An exposed valine, with an aspartate beside it and another one helical turn away, marked the binding site on the 14-3-3 protein of Trichomonas vaginalis. The design set against it was a 69-residue minibinder. All structures and binding outcomes here were predicted by computation, and none came from an assay.

Target sequence: MFDERTTFIYLLNLCFVNPLDVPRVGEEEENVEMMKRVIQANPQLSEPERNLLSCLYKSIINRRREVLRDFDKKFVDEIVDYPNRVQRLDEFREKLVSEIDEHCEDLCKLIETELLPVANNPETRVFYEKMEADYYRYMAENHTGDEKAAIIEKAGSHYETALAISNSELSQASTTALGLTLNYSVFLYEMMDRHQEAIDLAAKSVQETIDLLDTLSDKTYNEATKIIYLLKDNVKNWKERLNL

Starting binder: SLTKEEKRKEAIKTFNERLKIKKDNNKGKNIEEEIEIILEDFKKFLAKRKGMSEEEIEEVIEKIKKELK

The two are predicted to dock like this:
């Protein structure tokens, strides 16, 4: 008896062992379809399966976000030098933004309709709420005005839900709680302009985790110290930028 | 990573510098119509990509026009 679910998980993992610099035509759509069939067969994803979902959508989104990162600078140059090109550049940017928005909305809908309803432990619920918040944050990057504000509110709502569960149910030195704190502090700093709060939250998390280091397994210790380094680096960079 | 206000200022500075160079390189030519097109495109950029209000944009454009003469 063959098991299609296990086969699709295996194929998805092969796609990430030796990724091509440029995806094959239709590869992204095939991988999303395989992942959706994995979920359809059993939506109670294991930790490796949740990480696979995360890696899949992160790969799709980051490919487009990297192109957009420098786009506004190049666009200003083109406005002056080549006004007849401006419309095509704007159309290209709008296409990339639309693709990002579509994939982010697709993932958030999948989480809400298929994954959260059967997430039966607090760590899994935090993982999914954080994931929704993160992908709303990625959408917000490419919008302005009232649209951006509405997307930021959605991201904030999901972060706050994740924080409430994490604070009451998880060790604050756990990888899940630390990862949530890392991304939420970035959200506070970059999207909400609540700079001092972001610094205070990150620094507090570092200190509390250090106080708990001797209680962690070797695996959790290694993961926690990696996230602590990122939190410390953010605090240092944010303080330097604010001249503190 | 730059703040929203810092990104706005950088974009405006870059545009000013590039527009001045373009005008200087085209002295003796009538490019005033092309400059108006460029200014209108920059207004759209400021509104759509930098989220600036019409009032903020008009202040920026008036300052750019004064510096261009």
């Amino acid at each position: 008896m063959f098991d299609e679910r296990t086969t699709f998980i295996y194929l998805l993992n092969l796609c990430f062992v030796n990724p091509l610099d440029v995806p094959r035509v239709g590869e992204e759509e095939e991988n999303v379809e395989m992942m959706k069939r994995v979920i359809q067969a059993n939506p109670q994803l294991s930790e490796p399966e949740r990480n696979l979902l995360s890696c899949l959508y992160k790969s799709i989104i980051n490919r487009r976000r990297e192109v957009l990162r420098d786009f506004d600078k190049k666009f200003v140059d083109e406005i002056v030098d080549y006004p007849n090109r401006v419309q095509r550049l704007d159309e290209f940017r709008e296409k990339l933004v639309s693709e990002i928005d579509e994939h982010c909305e697709d993932l958030c809908k999948l989480i809400e309709t298929e994954l959260l309803p059967v997430a039966n432990n607090p760590e899994t619920r935090v993982f999914y709420e954080k994931m929704e918040a993160d992908y709303y944050r990625y959408m917000a990057e490419n919008h302005t005005g009232d649209e951006k504000a509405a997307i930021i509110e959605k991201a904030g709502s999901h972060y706050e839900t994740a924080l409430a569960i994490s604070n009451s149910e998880l060790s604050q030195a756990s990888t899940t709680a630390l990862g949530l704190t890392l991304n939420y502090s970035v959200f506070l700093y970059e999207m909400m302009d609540r700079h001092q709060e972001a610094i205070d939250l990150a620094a507090k998390s570092v200190q509390e985790t250090i106080d708990l280091l001797d209680t962690l397994s070797d695996k959790t210790y290694n993961e926690a110290t990696k996230i602590i380094y990122l939190l410390k680096d953010n605090v240092k960079n944010w303080k330097e930028r604010l001249n503190l | 990573s730059l703040t929203k206000e810092e990104k706005r200022k950088e974009a405006i500075k870059t545009f000013n510098e590039r527009l001045k160079i373009k005008k200087d390189n085209n002295k003796g030519k009538n490019i005033e119509e092309e400059i108006e097109i460029i200014l209108e495109d920059f207004k759209k950029f400021l509104a759509k990509r930098k989220g600036m209000s019409e009032e903020e944009i008009e202040e920026v454009i008036e300052k750019i026009k004064k510096e261009l003469k």

That valine, Val80, formed a hydrophobic ridge on the target with Phe75, Val76 and Ile79. The binder covered it with Thr14, Phe15, Arg18 and Lys22 from helix 1, and Ile38 and Phe45 from helix 2. Around the ridge, basic binder side chains met acidic target residues, while the binder's N-terminus reached target Arg241. This starting binder served as the initial working design.

## Variant 1: position 49

Changing arginine 49 to histidine, in binder helix 2, was predicted to be a probable wash. Arg49 had made salt bridges with target Asp72 and Asp90 and rested against Phe75 and Arg93, close to the latter's positive charge. His49 kept the packing and hydrogen-bonded to target Asp90 and Arg93. Relief from repulsion may have offset the lost salt bridges. The change was not adopted here.

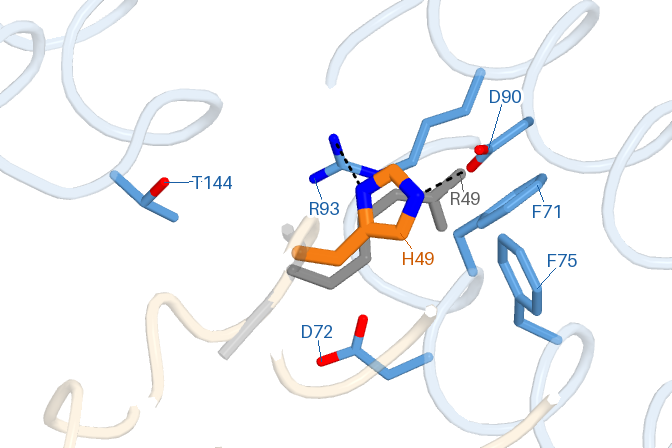
Arginine 49 to histidine, with the old side chain in gray, the new one in orange, and target residues including Asp72, Phe75, Asp90 and Arg93 in blue. Each close-up shows one of several predicted models, with close polar atoms joined by dashes; the text counts only contacts that most of the models share.

## Variant 2: positions 1, 4 and 49

After serine 1 to glycine, lysine 4 to phenylalanine and arginine 49 to histidine, predicted binding was better than that of the working design. In the binder's N-terminal loop, Ser1 had hydrogen-bonded to target Arg241, whereas the Gly1 backbone reached both Arg241 and Glu190. In helix 1, Lys4 had lacked a lasting partner, but Phe4 lay against target Thr144 and Lys148. His49 again hydrogen-bonded to target Asp90 and Arg93.

Since the histidine alone had made little difference, the gain probably involved the N-terminal changes, perhaps through the new ring covering the nonpolar parts of its neighbours. Their shares could not be separated. All three changes entered the working design.

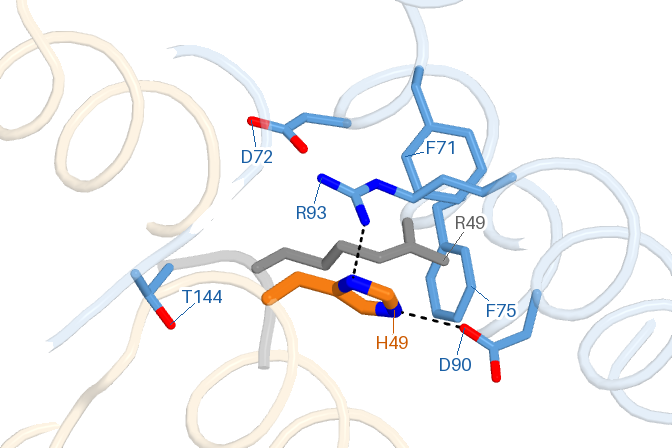
Arginine 49 to histidine, shown with target Asp72, Phe75, Asp90, Arg93 and Thr144.

## Variant 3: positions 41 and 45

Once aspartate 41 to glutamine and phenylalanine 45 to tyrosine were introduced in helix 2, the design became a tighter binder in the prediction. Asp41 had touched target Ile79, while Gln41 lay against target Val86. The ring at binder position 45 stayed on target Phe75 and Ile79 but exchanged Asp72 for Val76. Binder Ile37 and Ile38 also settled onto target Pro83, and binder Phe42 onto target Ile79.

A neutral amide plausibly suited this hydrophobic patch better than a carboxylate, though this variant alone could not assign the credit. Both changes were carried forward.

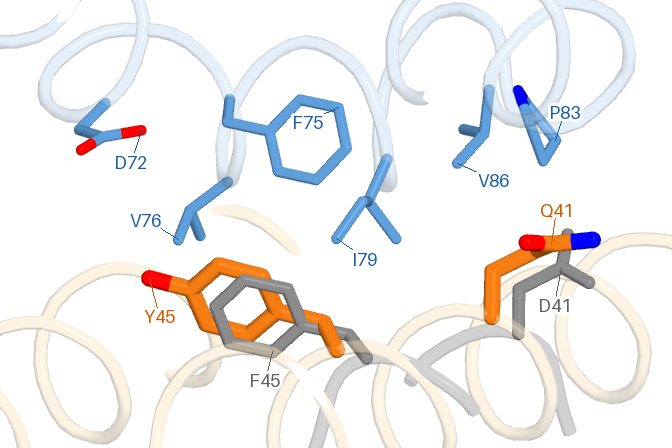
Aspartate 41 to glutamine and phenylalanine 45 to tyrosine, with target Phe75, Val76, Ile79, Pro83 and Val86.

## Variant 4: positions 11, 19 and 22

Carrying alanine 11 to glutamate, leucine 19 to tyrosine and lysine 22 to asparagine, all in helix 1, the binder was greatly impaired in predicted binding relative to the working design. Glu11, like the alanine, only grazed target Val76, and Tyr19 made fuller contact with target Val80 than the leucine had. Asn22 still touched Val80 but replaced the lysine's hydrogen bond to that backbone with one to target Asp81.

Farther away, binder Gly1 and Glu6 lost their bonds to target Arg241, and binder Thr3 left target Tyr189. Helix 1 may have shifted, and the more negative charge may have suited the acidic site poorly. The changes were dropped.

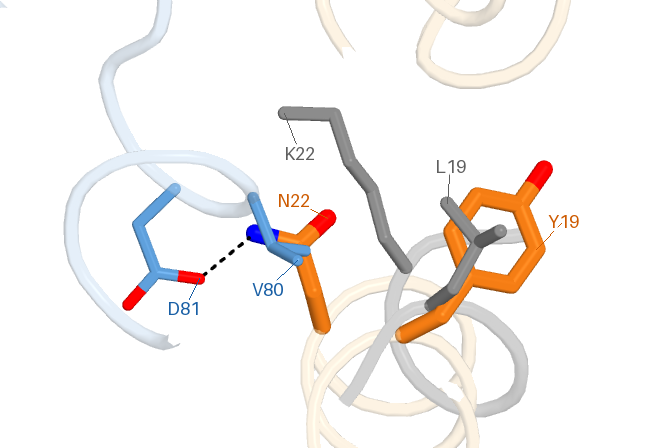
Leucine 19 to tyrosine and lysine 22 to asparagine, beside target Val80 and Asp81.

## Variant 5: position 48

According to the prediction, the lysine 48 to glutamate variant bound about as well as the working design. From helix 2, Lys48 had formed salt bridges with target Asp90 and Glu94, whereas Glu48 put a like charge near Asp90. Binder Glu6 also lost its salt bridge to target Arg241, and binder His49 its hydrogen bond to target Arg93.

The contacts did not explain so mild a result, although salt bridges exposed to water often contribute little. Lys48 was retained.

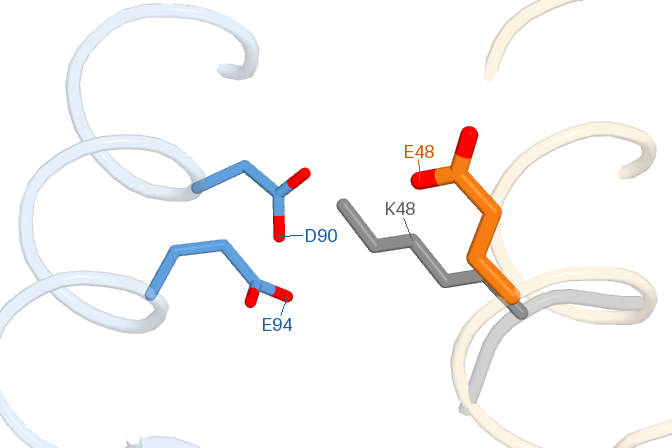
Lysine 48 to glutamate, with target Asp90 and Glu94.

## Variant 6: positions 4 and 48

Introducing phenylalanine 4 to tryptophan and lysine 48 to isoleucine lowered computed binding. In helix 1, Trp4 rested on target Thr144 as the phenylalanine had. In helix 2, Ile48 gave up the salt bridges to target Asp90 and Glu94 and only brushed Thr144.

Those bridges had been dispensable in variant 5, so the cost more likely came from the larger ring or from placing a branched hydrophobic residue beside acids. Neither change was kept.

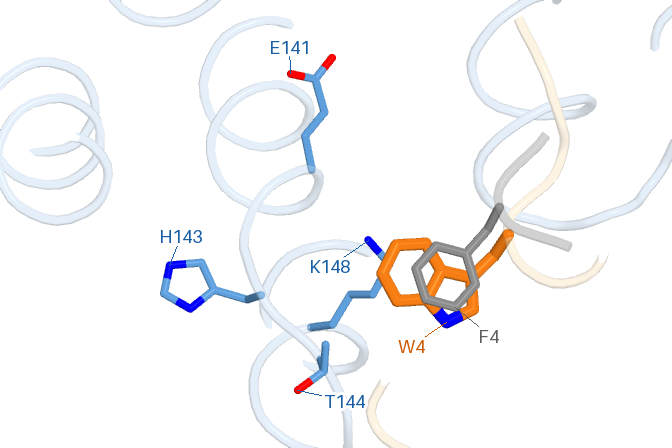
Phenylalanine 4 to tryptophan, with target Glu141, His143, Thr144 and Lys148.

## Variant 7: position 38

Isoleucine 38 to tryptophan, in helix 2, came out of the prediction as a probable impairment, and a large one. Trp38 met the same target residues as the isoleucine: Ile79, Val80 and Pro83. Around it, binder Arg18 lost its packing against target Val80, and binder Ile37 left target Pro83. Binder Lys22 traded its hydrogen bond to the Val80 backbone for a salt bridge with target Asp81.

The bulky indole seemed to wedge its neighbours off a closely fitted surface. Ile38 stayed.

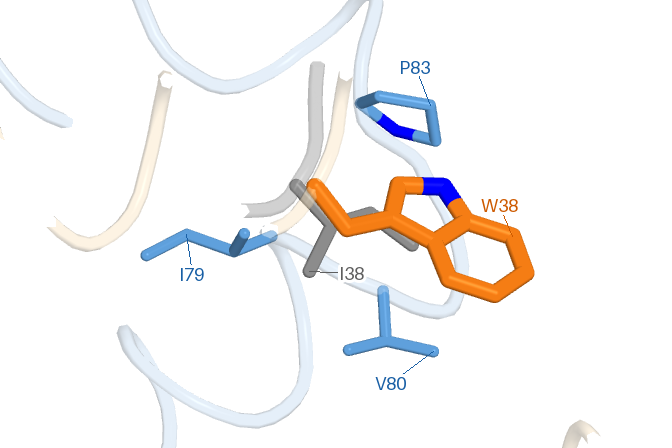
Isoleucine 38 to tryptophan, against target Ile79, Val80 and Pro83.

## Variant 8: positions 18 and 22

Predicted binding after arginine 18 to glutamate and lysine 22 to isoleucine was far worse than that of the working design. From helix 1, Arg18 had lain across target Val80 and formed salt bridges with Asp77 and Asp81, while binder Lys22 had hydrogen-bonded to the Val80 backbone.

The variant could not be placed reliably on the target, so its contacts were unknown. Glutamate would be expected to repel the aspartates, and an isoleucine side chain cannot donate a hydrogen bond. Both changes were discarded.

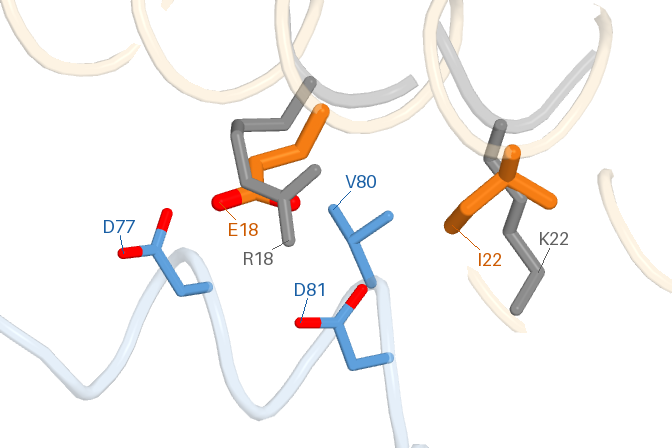
Arginine 18 to glutamate and lysine 22 to isoleucine, laid onto the working design's pose beside target Asp77, Val80 and Asp81.

## Variant 9: positions 6, 18 and 19

Once glutamate 6 to histidine, arginine 18 to leucine and leucine 19 to phenylalanine were introduced in helix 1, the design became a much weaker binder as modelled. No dependable bound arrangement emerged. The changes removed the side chains that had paired with target Arg241, Asp77 and Asp81, whereas binder Leu19 had only skimmed target Val80.

Leucine at position 18 could mimic the arginine's hydrocarbon stem but not its charge. That was a plausible cause, though not an isolated one. The working design stood.

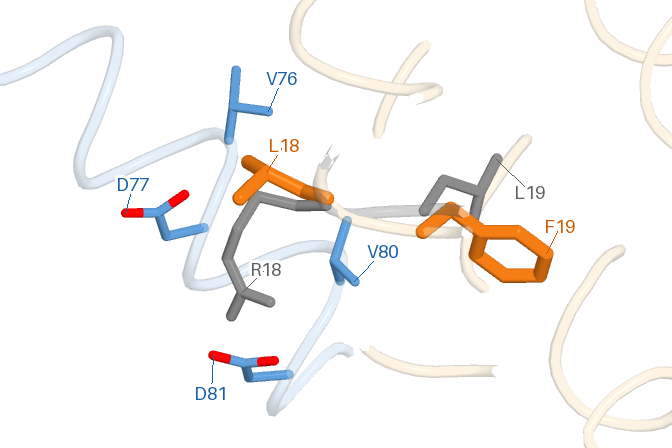
Arginine 18 to leucine and leucine 19 to phenylalanine, with target Val76, Asp77, Val80 and Asp81.

## Variant 10: position 2

Carrying leucine 2 to isoleucine, the binder was essentially unchanged from the working design in predicted binding. Both side chains sat in the N-terminal loop and made only glancing contact with target Glu190 and Arg241, so there was probably little for such a conservative swap to alter. Leu2 remained.

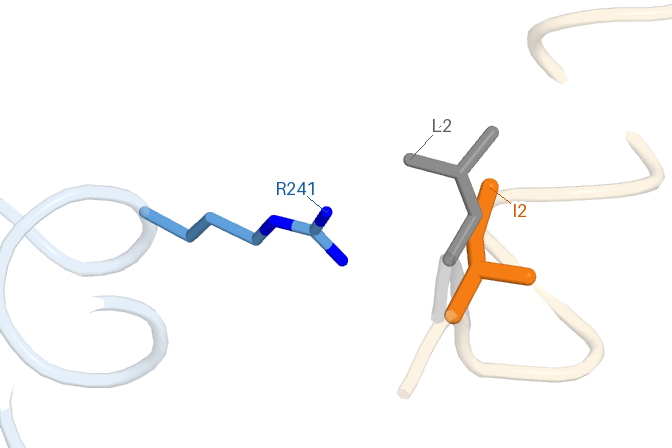
Leucine 2 to isoleucine, near target Arg241.

## Variant 11: positions 18, 19 and 48

According to the prediction, the variant with arginine 18 to valine, leucine 19 to isoleucine and lysine 48 to proline bound far worse than the working design. Its position on the target was too uncertain for contacts to be read. Valine lacked the reach and charge with which binder Arg18 had engaged target Asp77 and Asp81. Proline, besides removing the salt bridges to target Asp90 and Glu94, may have distorted helix 2.

Binder Leu19 had been peripheral, but the effects could not be disentangled. None of the changes was kept.

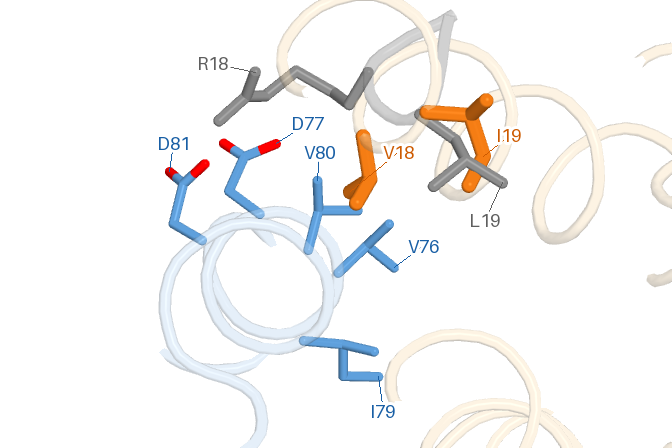
Arginine 18 to valine and leucine 19 to isoleucine, laid onto the working design's pose with target Asp77, Ile79, Val80 and Asp81.

## Variant 12: positions 11, 22 and 41

Introducing alanine 11 to glutamine, lysine 22 to histidine and glutamine 41 to glutamate lowered predicted binding. In helix 1, Gln11 gained a hydrogen bond to the backbone of target Asp72 and contact with Val76. Binder His22 stayed against target Val80 but lost the hydrogen bond to its backbone. In helix 2, Glu41 touched target Val86 as the glutamine had.

The missing bond, or the return of negative charge beside a hydrophobic patch, may have outweighed the new contacts. The variant was set aside.

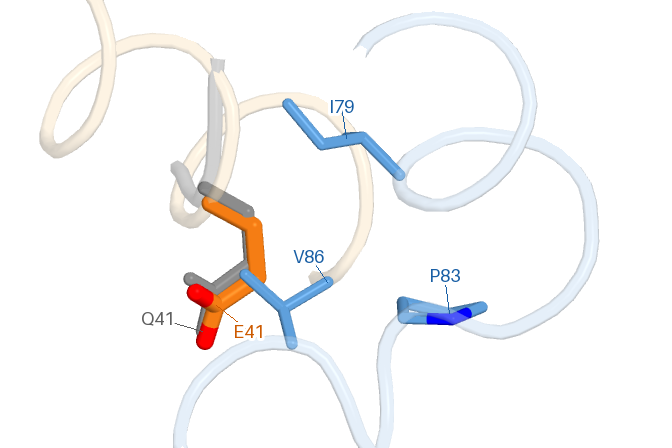
Glutamine 41 to glutamate, with target Ile79, Pro83 and Val86.

## Variant 13: position 41

Glutamine 41 to tryptophan was computed to be a probable impairment. Trp41 kept the contact with target Val86 and extended to Gln87. However, its helix 2 neighbours Ile37 and Phe42 came away from target Pro83 and Ile79, respectively, and binder Glu6 lost its salt bridge with target Arg241. The large ring appeared to make its own contacts at the expense of the surrounding fit, and it was not adopted.

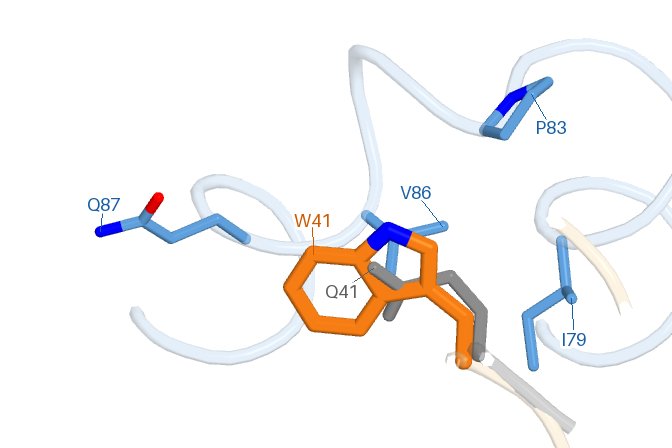
Glutamine 41 to tryptophan, with target Ile79, Pro83, Val86 and Gln87.

## Variant 14: position 41

After glutamine 41 to tyrosine, modelled binding was worse than that of the working design. Tyr41 reached target Pro83 as well as Val86, while binder Ile37 again lost its hold on Pro83. The shared loss suggested that aromatic rings crowded this part of helix 2. Gln41 was retained.

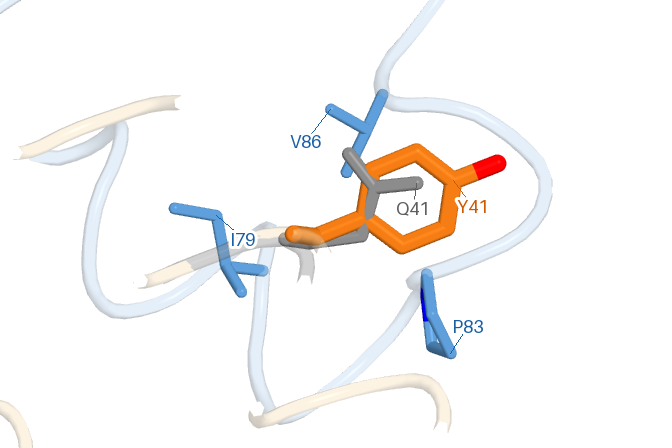
Glutamine 41 to tyrosine, with target Ile79, Pro83 and Val86.

## Variant 15: position 45

Once tyrosine 45 to phenylalanine restored the original helix 2 residue, the design became a tighter binder in the prediction. The ring remained on target Phe75 and Ile79 and moved from Val76 back to Asp72, while binder Arg18 gained contact with target Val76. The tyrosine hydroxyl had shown no hydrogen bond to the target and may have been costly to bury.

This variant became the working design. It differed from variant 2 only by Gln41, which pointed to the glutamine as the source of the gain in variant 3.

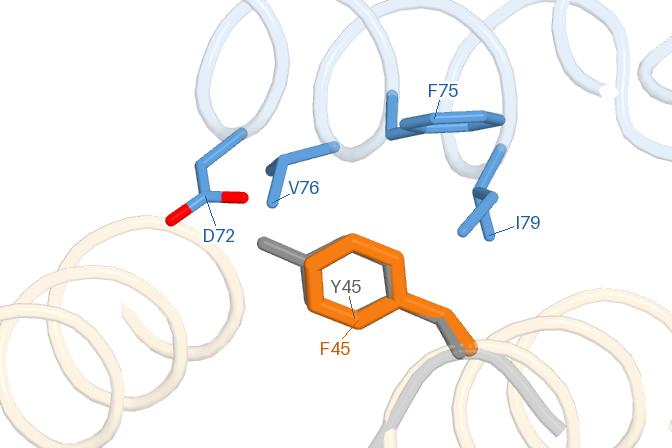
Tyrosine 45 to phenylalanine, with target Asp72, Phe75, Val76 and Ile79.

## Variant 16: positions 6, 15 and 45

Carrying glutamate 6 to glutamine, phenylalanine 15 to alanine and phenylalanine 45 to valine, the binder fell far below the working design in predicted binding. No trustworthy complex was obtained. In helix 1, Glu6 had paired with target Arg241, and Phe15 had covered target Val76 and Val80. In helix 2, Phe45 had covered target Phe75 and Ile79.

Shrinking both rings probably stripped much of the packing from the ridge, though no single change could be blamed. All three were rejected.

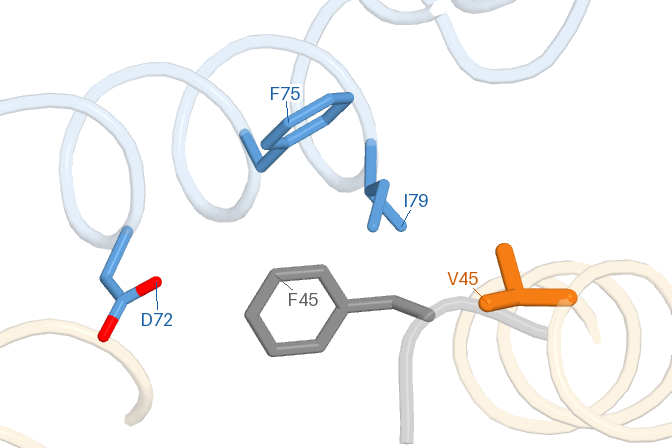
Phenylalanine 45 to valine, laid onto the working design's pose with target Asp72, Phe75 and Ile79.

## The final design

Variant 15 was the best overall, with a confidently modelled interface and far better predicted binding than the start. It carried serine 1 to glycine, lysine 4 to phenylalanine, aspartate 41 to glutamine and arginine 49 to histidine.

Final binder: GLTFEEKRKEAIKTFNERLKIKKDNNKGKNIEEEIEIILEQFKKFLAKHKGMSEEEIEEVIEKIKKELK

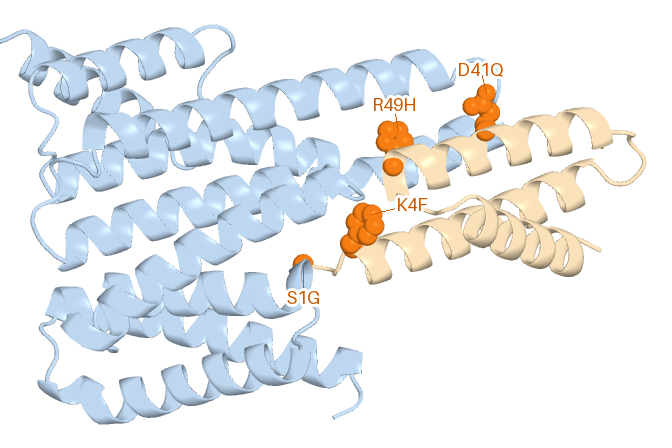
The whole final complex, with the target in pale blue, the binder in pale orange, and side chains that differ from the start as orange spheres.

## What the target wanted

The predictions favored closely fitted hydrophobic cover for the target's ridge from Phe75 to Pro83, supplied by binder Phe15, Ile38 and Phe45 with support from Ile37 and Phe42. Phenylalanine did better than tyrosine at binder position 45, and isoleucine far better than tryptophan at 38. Position 41 was best served by neutral, flexible glutamine, which in the final model lay against target Ile79, Pro83 and Val86 and hydrogen-bonded to the Pro83 backbone.

They also favored long, positive side chains at binder positions 18 and 22, facing target Asp77, Val80 and Asp81. Every variant that replaced either fared worse, although always alongside other changes. Binder Gly1 and Phe4 helped as a group with His49, while the single changes tried at positions 2, 48 and 49 made little difference.

The things to avoid in the binder, by these predictions, were excess bulk at 38, acidic or aromatic residues at 41, loss of the basic pair at 18 and 22, and probably small replacements for the rings at 15 and 45.